# Side-chain swaps in a minibinder against an LLM class flavin-dependent oxidoreductase

The target is an LLM class flavin-dependent oxidoreductase from Actinomycetes.

Target sequence: MAERHGFDVLSVFGDLMYQPSLFPLLVAARHTRRIRLGAACLNPFTLHPVEVAGQVAALDLASHGRAYLGLARGTWLQQVGVAQTRPLRRIAETVQIVRRLLAGDDGGFVGREFTVAPGTALRYAPARAGRAGAGGHLGASRPPGPPPRSPTR

Starting binder: MEYLVEIILNNPVALEKNFPFDDDPDKWIRLVAVIHREGDGVIISLFRGIIDKDDVDEPGNYRGLRLLSSDRRTWDQIDAVLGDFAHNNR

Computed backbone of the complex, before any changes:
């Protein structure tokens, strides 16, 4: 459907209360061949950077190298009591950690927001996940989408 | 196969198409269609913008796009709406 009309990118909204975006992305990966796939967006307050790396790697493996990373502050986190302090630093450190993990670098990371011990590595080796993560988009903005409403209401 | 589309649209999704702007070699056109469930159908919102060629490598960055329309559609209208949008907004 979308590929037949020449669309280049499929993004699935990753806002907190929606279905975890990895699930619909994996479904899309199984039924597409060419289109790039990614979340719009994951956030580093509800997901540790290791989990972000794991999700990008899994999608990249399932899509044969078509994954990209969308990373942003996140929405609706206040409703579940998650503080969003220093969001730009947290995003920056998350990108660095994700790139290192996807490249197979087990040297660890020490930053203001996160510490990752040396010897920490993904327990699978997707050959192209590092390139997709390293070349992936760091989301700044999303289109004006549907007005978000609290799913709890 | 239709059930799988319904599973994917439990999240809002965005489809993006980029192609060169004929009048300026340093510019590209970005088309974005956002689709989300609403009641028994979907809402499809269509956007268009002219972006620098250097920004094409940033999928999911929709800054500066203009809303063309936002309309309620039935599930069986999605493919036709996307096809018309992709081909008629150069």
């Amino acid at each position: 459907m979308a590929e037949r009309h020449g669309f280049d990118v499929l993004s699935v909204f990753g806002d907190l209360m929606y279905q975890p975006s990895l699930f619909p992305l994996l479904v899309a990966a199984r039924h597409t061949r060419r289109i790039r796939l990614g979340a719009a967006c994951l956030n580093p307050f509800t997901l540790h950077p290791v989990e972000v790396a794991g999700q990008v790697a899994a999608l990249d493996l399932a899509s044969h190298g078509r994954a990209y990373l969308g990373l942003a502050r996140g929405t609706w986190l206040q409703q579940v009591g998650v503080a969003q302090t220093r969001p730009l630093r947290r995003i920056a450190e998350t990108v660095q950690i994700v790139r290192r993990l996807l490249a197979g670098d087990d040297g660890g990371f020490v930053g203001r927001e996160f510490t990752v011990a040396p010897g920490t590595a993904l327990r699978y080796a997707p050959a192209r996940a590092g390139r997709a993560g390293a070349g992936g988009h760091l989301g700044a903005s999303r289109p004006p989408g549907p007005p978000p409403r609290s799913p709890t209401r | 196969m239709e059930y799988l589309v319904e599973i994917i649209l439990n999240n809002p999704v965005a489809l993006e198409k980029n192609f060169p702007f004929d009048d300026d070699p340093d510019k590209w056109i970005r088309l974005v269609a956002v689709i989300h469930r609403e009641g028994d159908g979907v809402i499809i919102s269509l956007f268009r913008g002219i972006i620098d060629k250097d920004d094409v490598d940033e999928p999911g960055n929709y800054r500066g796009l203009r809303l063309l329309s936002s309309d309620r559609r039935t599930w069986d209208q999605i493919d036709a709406v996307l096809g018309d949008f992709a081909h008629n907004n150069r």

All structures and effects of sequence changes described here come from computer predictions, not measurements.

1. What happens when the binder takes two loop swaps, E2D and G60D, where Glu2 has no lasting contact with the target and Gly60 only grazes the target's Ser141? Predicted affinity rises, and this variant becomes the best design so far. Asp2 stays off the target, while Asp60 hydrogen-bonds to the target's Ser11 and Tyr68 and rests against Ala40 and Tyr68. The binder's Val5 also reaches the target's Met1. A carboxylate accepting bonds from hydroxyl groups is a plausible source of the gain, though neither swap is tested alone.

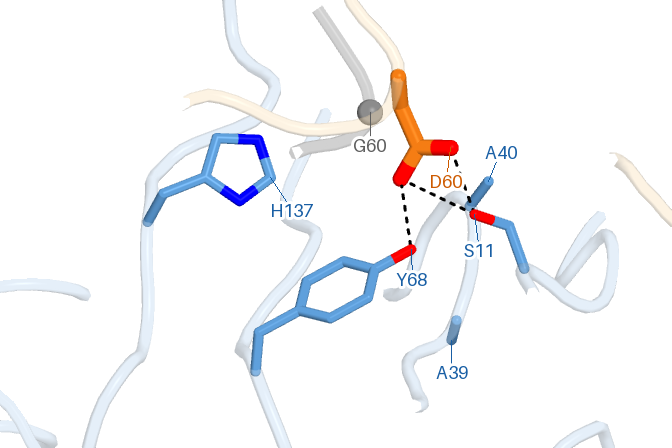
G60D among the target's Ser11, Ala39, Ala40, Tyr68 and His137, with the old residue in gray, the new side chain in orange and target residues in blue. In every panel, a dashed line is a polar contact in that particular model; the text counts only contacts that most of the models share.

2. The binder's Tyr62, in a loop, lies against the target's Pro144, so how does Y62M fare? It ranks better and is carried forward. Met62 makes no consistent contact in this model, and the binder's Val5 and Asp60 lose touch with the target's Met1 and Ala40, respectively. The contacts do not explain the improvement.

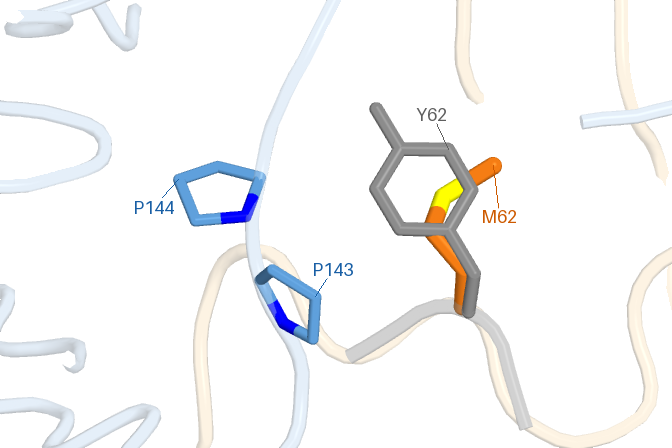
Y62M beside the target's Pro143 and Pro144.

3. In the binder's second helix, Leu82 sits against the target's Phe7. Does L82M make a difference? Computed binding is essentially unchanged, so leucine stays. Methionine meets the same aromatic ring, which suggests that either of these similarly sized hydrophobic side chains can cover it.

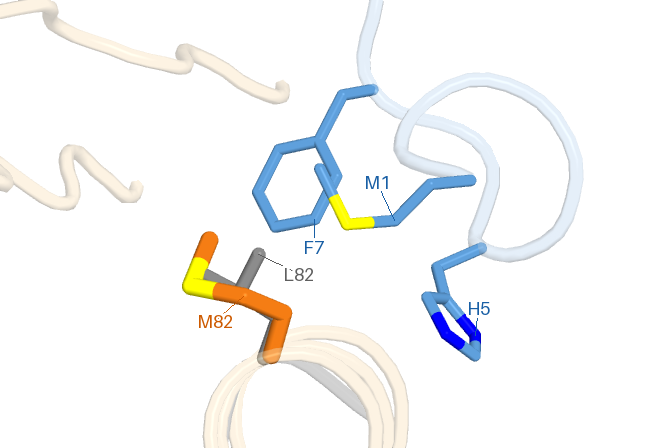
L82M with the target's Met1, His5 and Phe7.

4. Phe47, on the binder's third strand, has no persistent target contact in the best design so far. What does trimming it with F47A do? The predicted effect is negative. Alanine makes no contact either, so the interface offers no direct explanation. The ring may help support the binder's own fold.

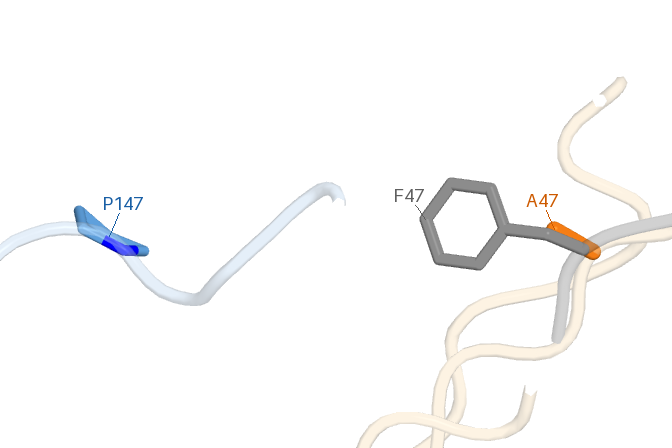
F47A near the target's Pro147.

5. And if that same Phe47, clear of the target, is enlarged by F47W? Predicted affinity falls, and phenylalanine is retained. Trp47 finds no stable partner on the target, while the binder's Ile7 loses the target's Phe23 and its Pro59 loses Val9 and Tyr68. Since both a smaller and a larger side chain do worse, the position may need a close fit within the binder to hold other residues in place.

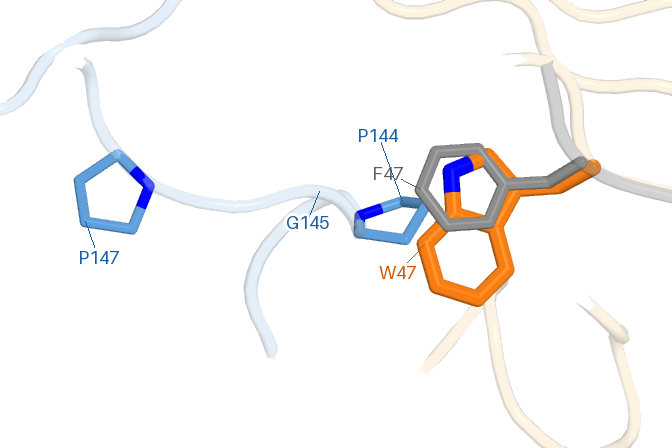
F47W near the target's Pro144, Gly145 and Pro147.

6. The binder's loop residue Asp57 just brushes the target's Arg36. What comes of lengthening it with D57E? The variant ranks about level with the best design so far and is set aside. Glutamate keeps the negative charge and adds reach, but its contact with Arg36 is just as faint. Having opposite charges nearby does not guarantee a salt bridge.

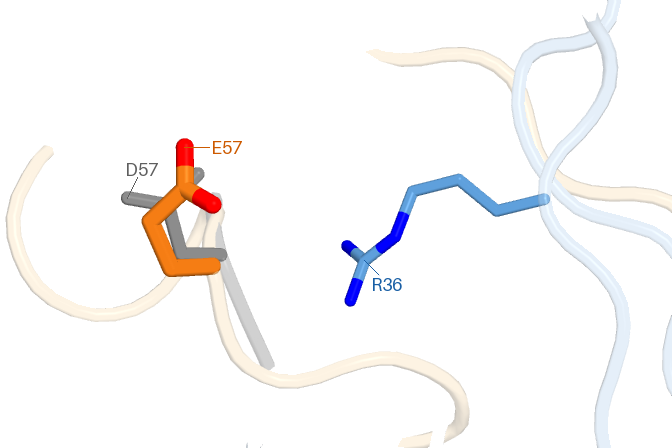
D57E next to the target's Arg36.

7. How does the design respond to L67G, on the binder's fourth strand, where Leu67 makes no regular contact with the target? Computed binding goes down, and the swap is dropped. Gly67 is also out of contact, but the binder's Pro59 leaves the target's Val9 and Tyr68, and Asp60 loses its hydrogen bond to Ser11. Glycine removes hydrophobic bulk and tends to weaken strands, so it may unsettle the structure that positions this loop.

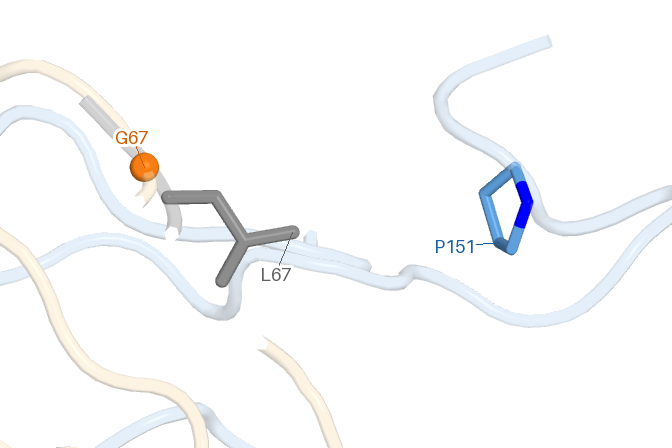
L67G with the target's Pro151.

8. The binder's Pro59 nestles against the target's Val9, Tyr68 and His137. What follows from P59R? The variant ranks worse, so proline remains. Arg59 only skims the target's Ala140, Ser141 and Arg142, and the neighboring Asp60 loses its hydrogen bonds to Ser11 and Tyr68. New contacts from the binder's Val34 to Pro144 and from His36 to Pro147 do not compensate. Proline's compact, rigid ring probably both fits this patch and sets up Asp60, which a long, flexible, charged side chain would struggle to do.

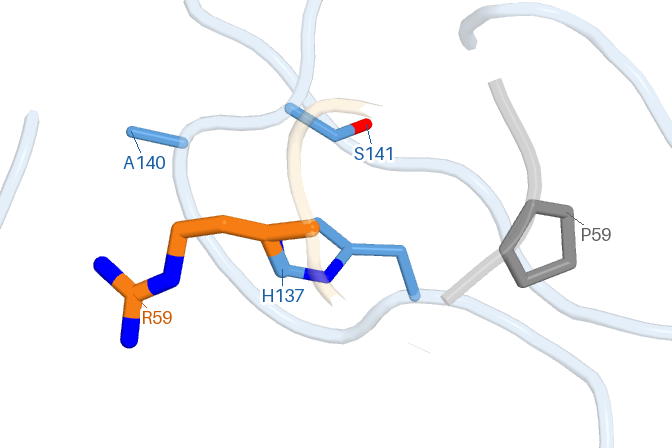
P59R with the target's His137, Ala140 and Ser141, the old binder overlaid on the new pose.

9. Glu16, on the binder's first strand, forms backbone hydrogen bonds with the target's Asp8 and Val9 and touches the Val9 side of that pairing, while the loop residue Glu58 contacts His137 and makes a salt bridge with Arg142. What is the effect of E16L and E58L together? Predicted affinity falls, and neither swap is kept. Leu16 preserves the contacts of Glu16, as backbone pairing needs no particular charge. Leu58 loses His137 and only grazes Arg142, and the binder's Asp60 no longer bonds to Ser11 or Tyr68. The missing salt bridge is a reasonable suspect, but the two swaps cannot be judged separately.

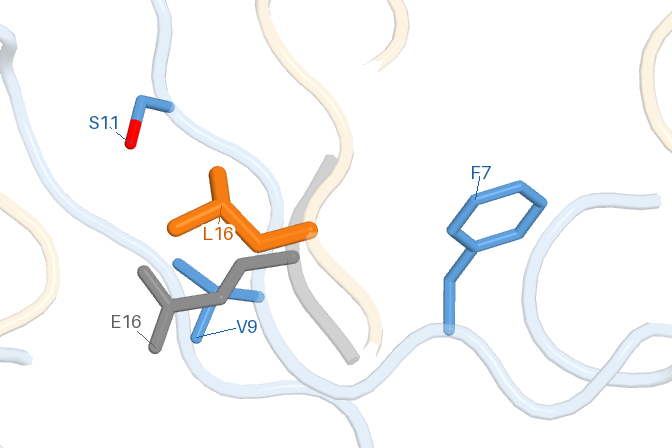
E16L alongside the target's Phe7, Val9 and Ser11.

10. On the binder's second strand, Val34 makes only glancing contact with the target's Phe13. What does the much larger side chain of V34W bring? The predicted effect is negative, and valine stays. Trp34 reaches the target's Gly145, Pro146 and Pro147, but the binder's Pro59 comes away from Val9 and Tyr68, and Asp60 loses its bond to Ser11. The bulky ring seems to gain contact with a proline-rich loop at the expense of a more useful fit elsewhere.

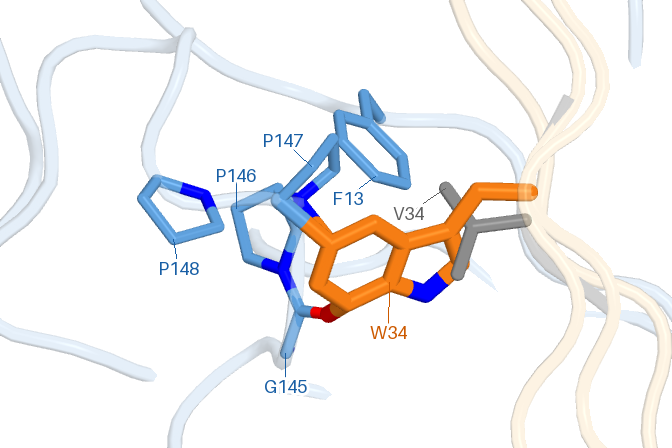
V34W with the target's Phe13, Gly145, Pro146, Pro147 and Pro148.

11. Val5, in the binder's first helix, has no lasting target contact in the best design so far. Where does V5H lead? Computed binding goes up sharply, making this the new best design so far. The binder's His5 lies against the target's Met1, and its Tyr3 now meets Ala28, His31 and Thr32. Meanwhile, its Leu4 leaves Val27 and His31, and Ile7 gives up a backbone hydrogen bond to Gln19. The helix appears to settle into a different position, so the gain may owe as much to that shift as to the histidine's own contact.

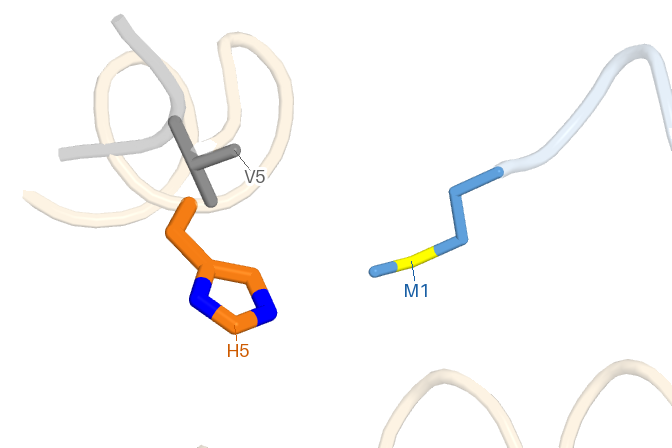
V5H beside the target's Met1.

12. Asp79, in the binder's second helix, touches the target's Met1, forms a salt bridge with Arg4 and hydrogen-bonds to the target's His5. How much does D79Y matter? Predicted affinity hardly moves, and aspartate is kept. Tyr79 retains only the Met1 contact, and the binder's Leu4, His5 and Pro59 lose Leu10, Met1 and Val9, respectively. The contacts do not account for the level outcome, but the aspartate's polar bonds appear dispensable here.

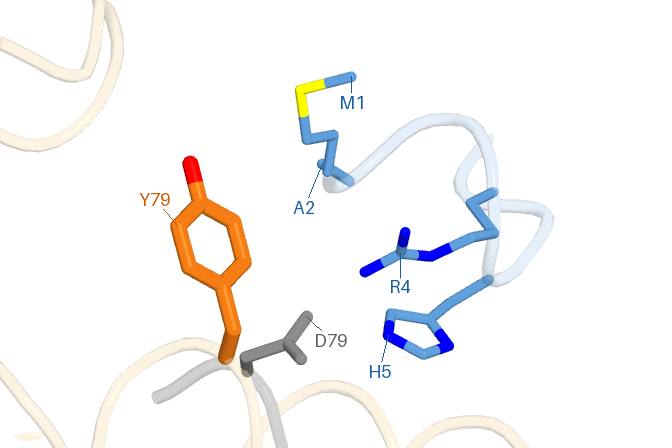
D79Y with the target's Met1, Ala2, Arg4 and His5.

13. The binder's Leu15 points from the first strand into a hydrophobic patch formed by the target's Ala2, Phe7 and Leu10. What happens with L15Y? It ranks about the same and is not adopted. Tyrosine keeps those partners and adds Ile35. The binder's Ile7 and Val13 gain Val27 and Val12, while its Leu4, His5 and Pro59 lose Leu10, Met1 and Arg36. The patch seems to have room for a ring, with gains and losses perhaps cancelling.

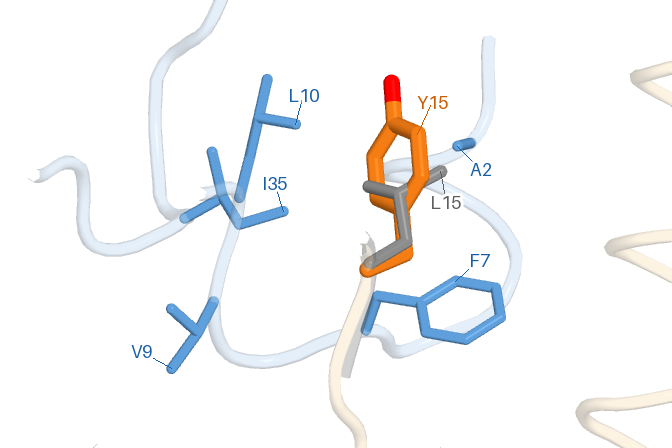
L15Y among the target's Ala2, Phe7, Val9, Leu10 and Ile35.

14. The binder's Ala14 pairs through its backbone with the target's Ser11 and touches Pro143. Its Met62 now lies along Arg142, Pro143 and Pro144, with a backbone hydrogen bond to Ser141. What do A14K and M62E do in combination? The predicted effect is neutral, and neither goes forward. Lys14 keeps the backbone pairing and leans on Ser11, but loses Pro143, while Glu62 retains only Arg142. The binder's Asp60 also loses its bonds to Ser11 and Tyr68. Those bonds are evidently not essential in every setting, although one swap could be masking the effect of the other.

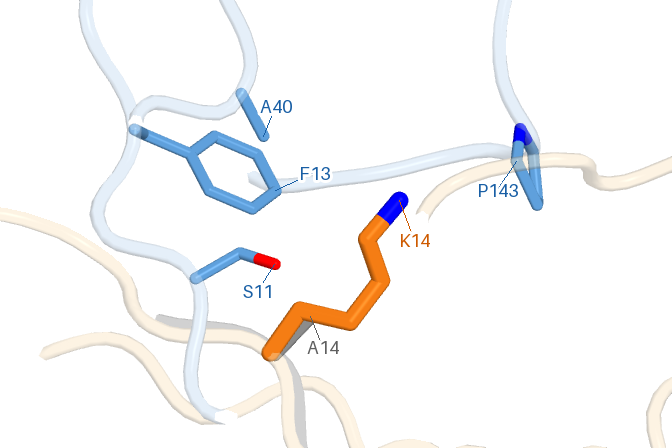
A14K with the target's Ser11, Phe13, Ala40 and Pro143.

15. At the end of the binder's first strand, Asn18 makes a backbone hydrogen bond to the target's Asp8. Does N18Q change the picture? Computed binding holds roughly steady, so asparagine stays. Gln18 makes the same bond, as expected of an interaction that uses the main chain. The binder's Pro12 and His36 lose the target's Pro146, and Ala14 loses Pro143, at no evident cost.

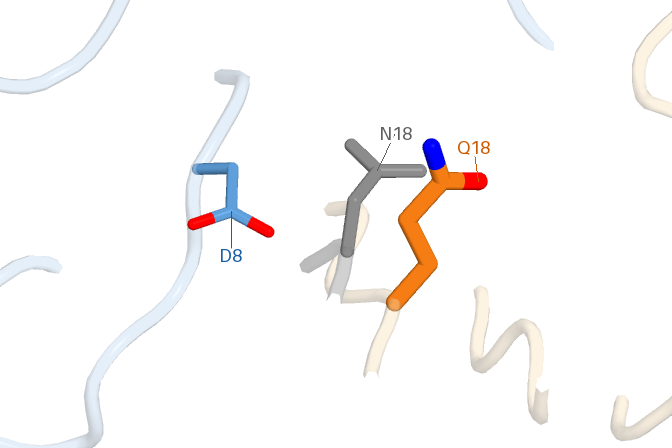
N18Q next to the target's Asp8.

16. His36, on the binder's second strand, rests against the target's Pro146. How does H36Y compare? There is no clear change in predicted affinity, and histidine is retained. Tyr36 touches the same proline, probably because either flat ring can lie against it.

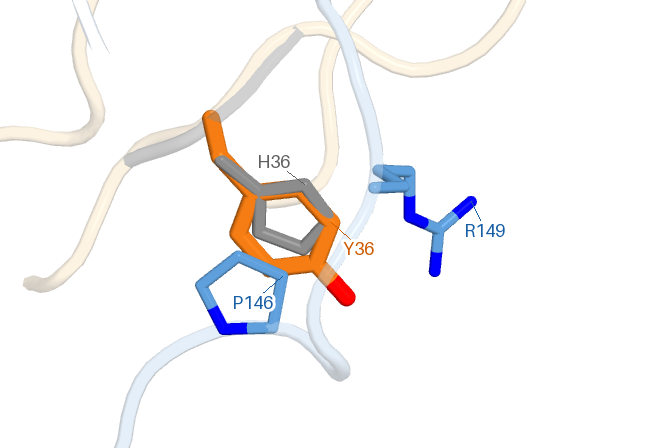
H36Y near the target's Pro146 and Arg149.

The best design overall is variant 11, which carries E2D, V5H, G60D and Y62M. It ranks far better than the starting binder, and its interface is predicted with confidence.

Final binder: MDYLHEIILNNPVALEKNFPFDDDPDKWIRLVAVIHREGDGVIISLFRGIIDKDDVDEPDNMRGLRLLSSDRRTWDQIDAVLGDFAHNNR

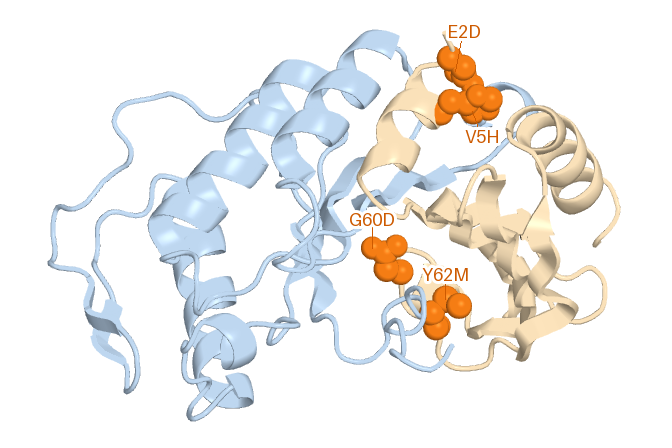
The final complex, with the target in pale blue, the binder in pale orange and the side chains that differ from the start as orange spheres.

The predictions favor a binder that pairs its backbone with the target's strand from Asp8 to Phe13, here through Pro12, Ala14 and Glu16. Hydrophobic side chains flank that pairing: binder positions 15 and 82 cover the target's Phe7, with leucine or tyrosine accepted at 15 and leucine or methionine at 82. In the first helix, histidine at 5 gives the largest predicted gain, meeting the target's Met1 while the binder's Tyr3 lies against Ala28, His31 and Thr32.

In the binder's loop, the models favor proline at 59 against the target's Val9 and Tyr68, and methionine over tyrosine at 62. They are also consistent with keeping acidic residues at 58, near His137 and Arg142, and at 60, facing Ser11 and Tyr68, though neither is tested alone. Positions 18, 36, 57 and 79 tolerate the alternatives tried without benefit. The changes to avoid, by these predictions, are arginine at 59, tryptophan at 34, leucines at 16 and 58 together, shrinking or enlarging Phe47, and stripping Leu67 to glycine. Those last two positions appear to matter even when they do not touch the target.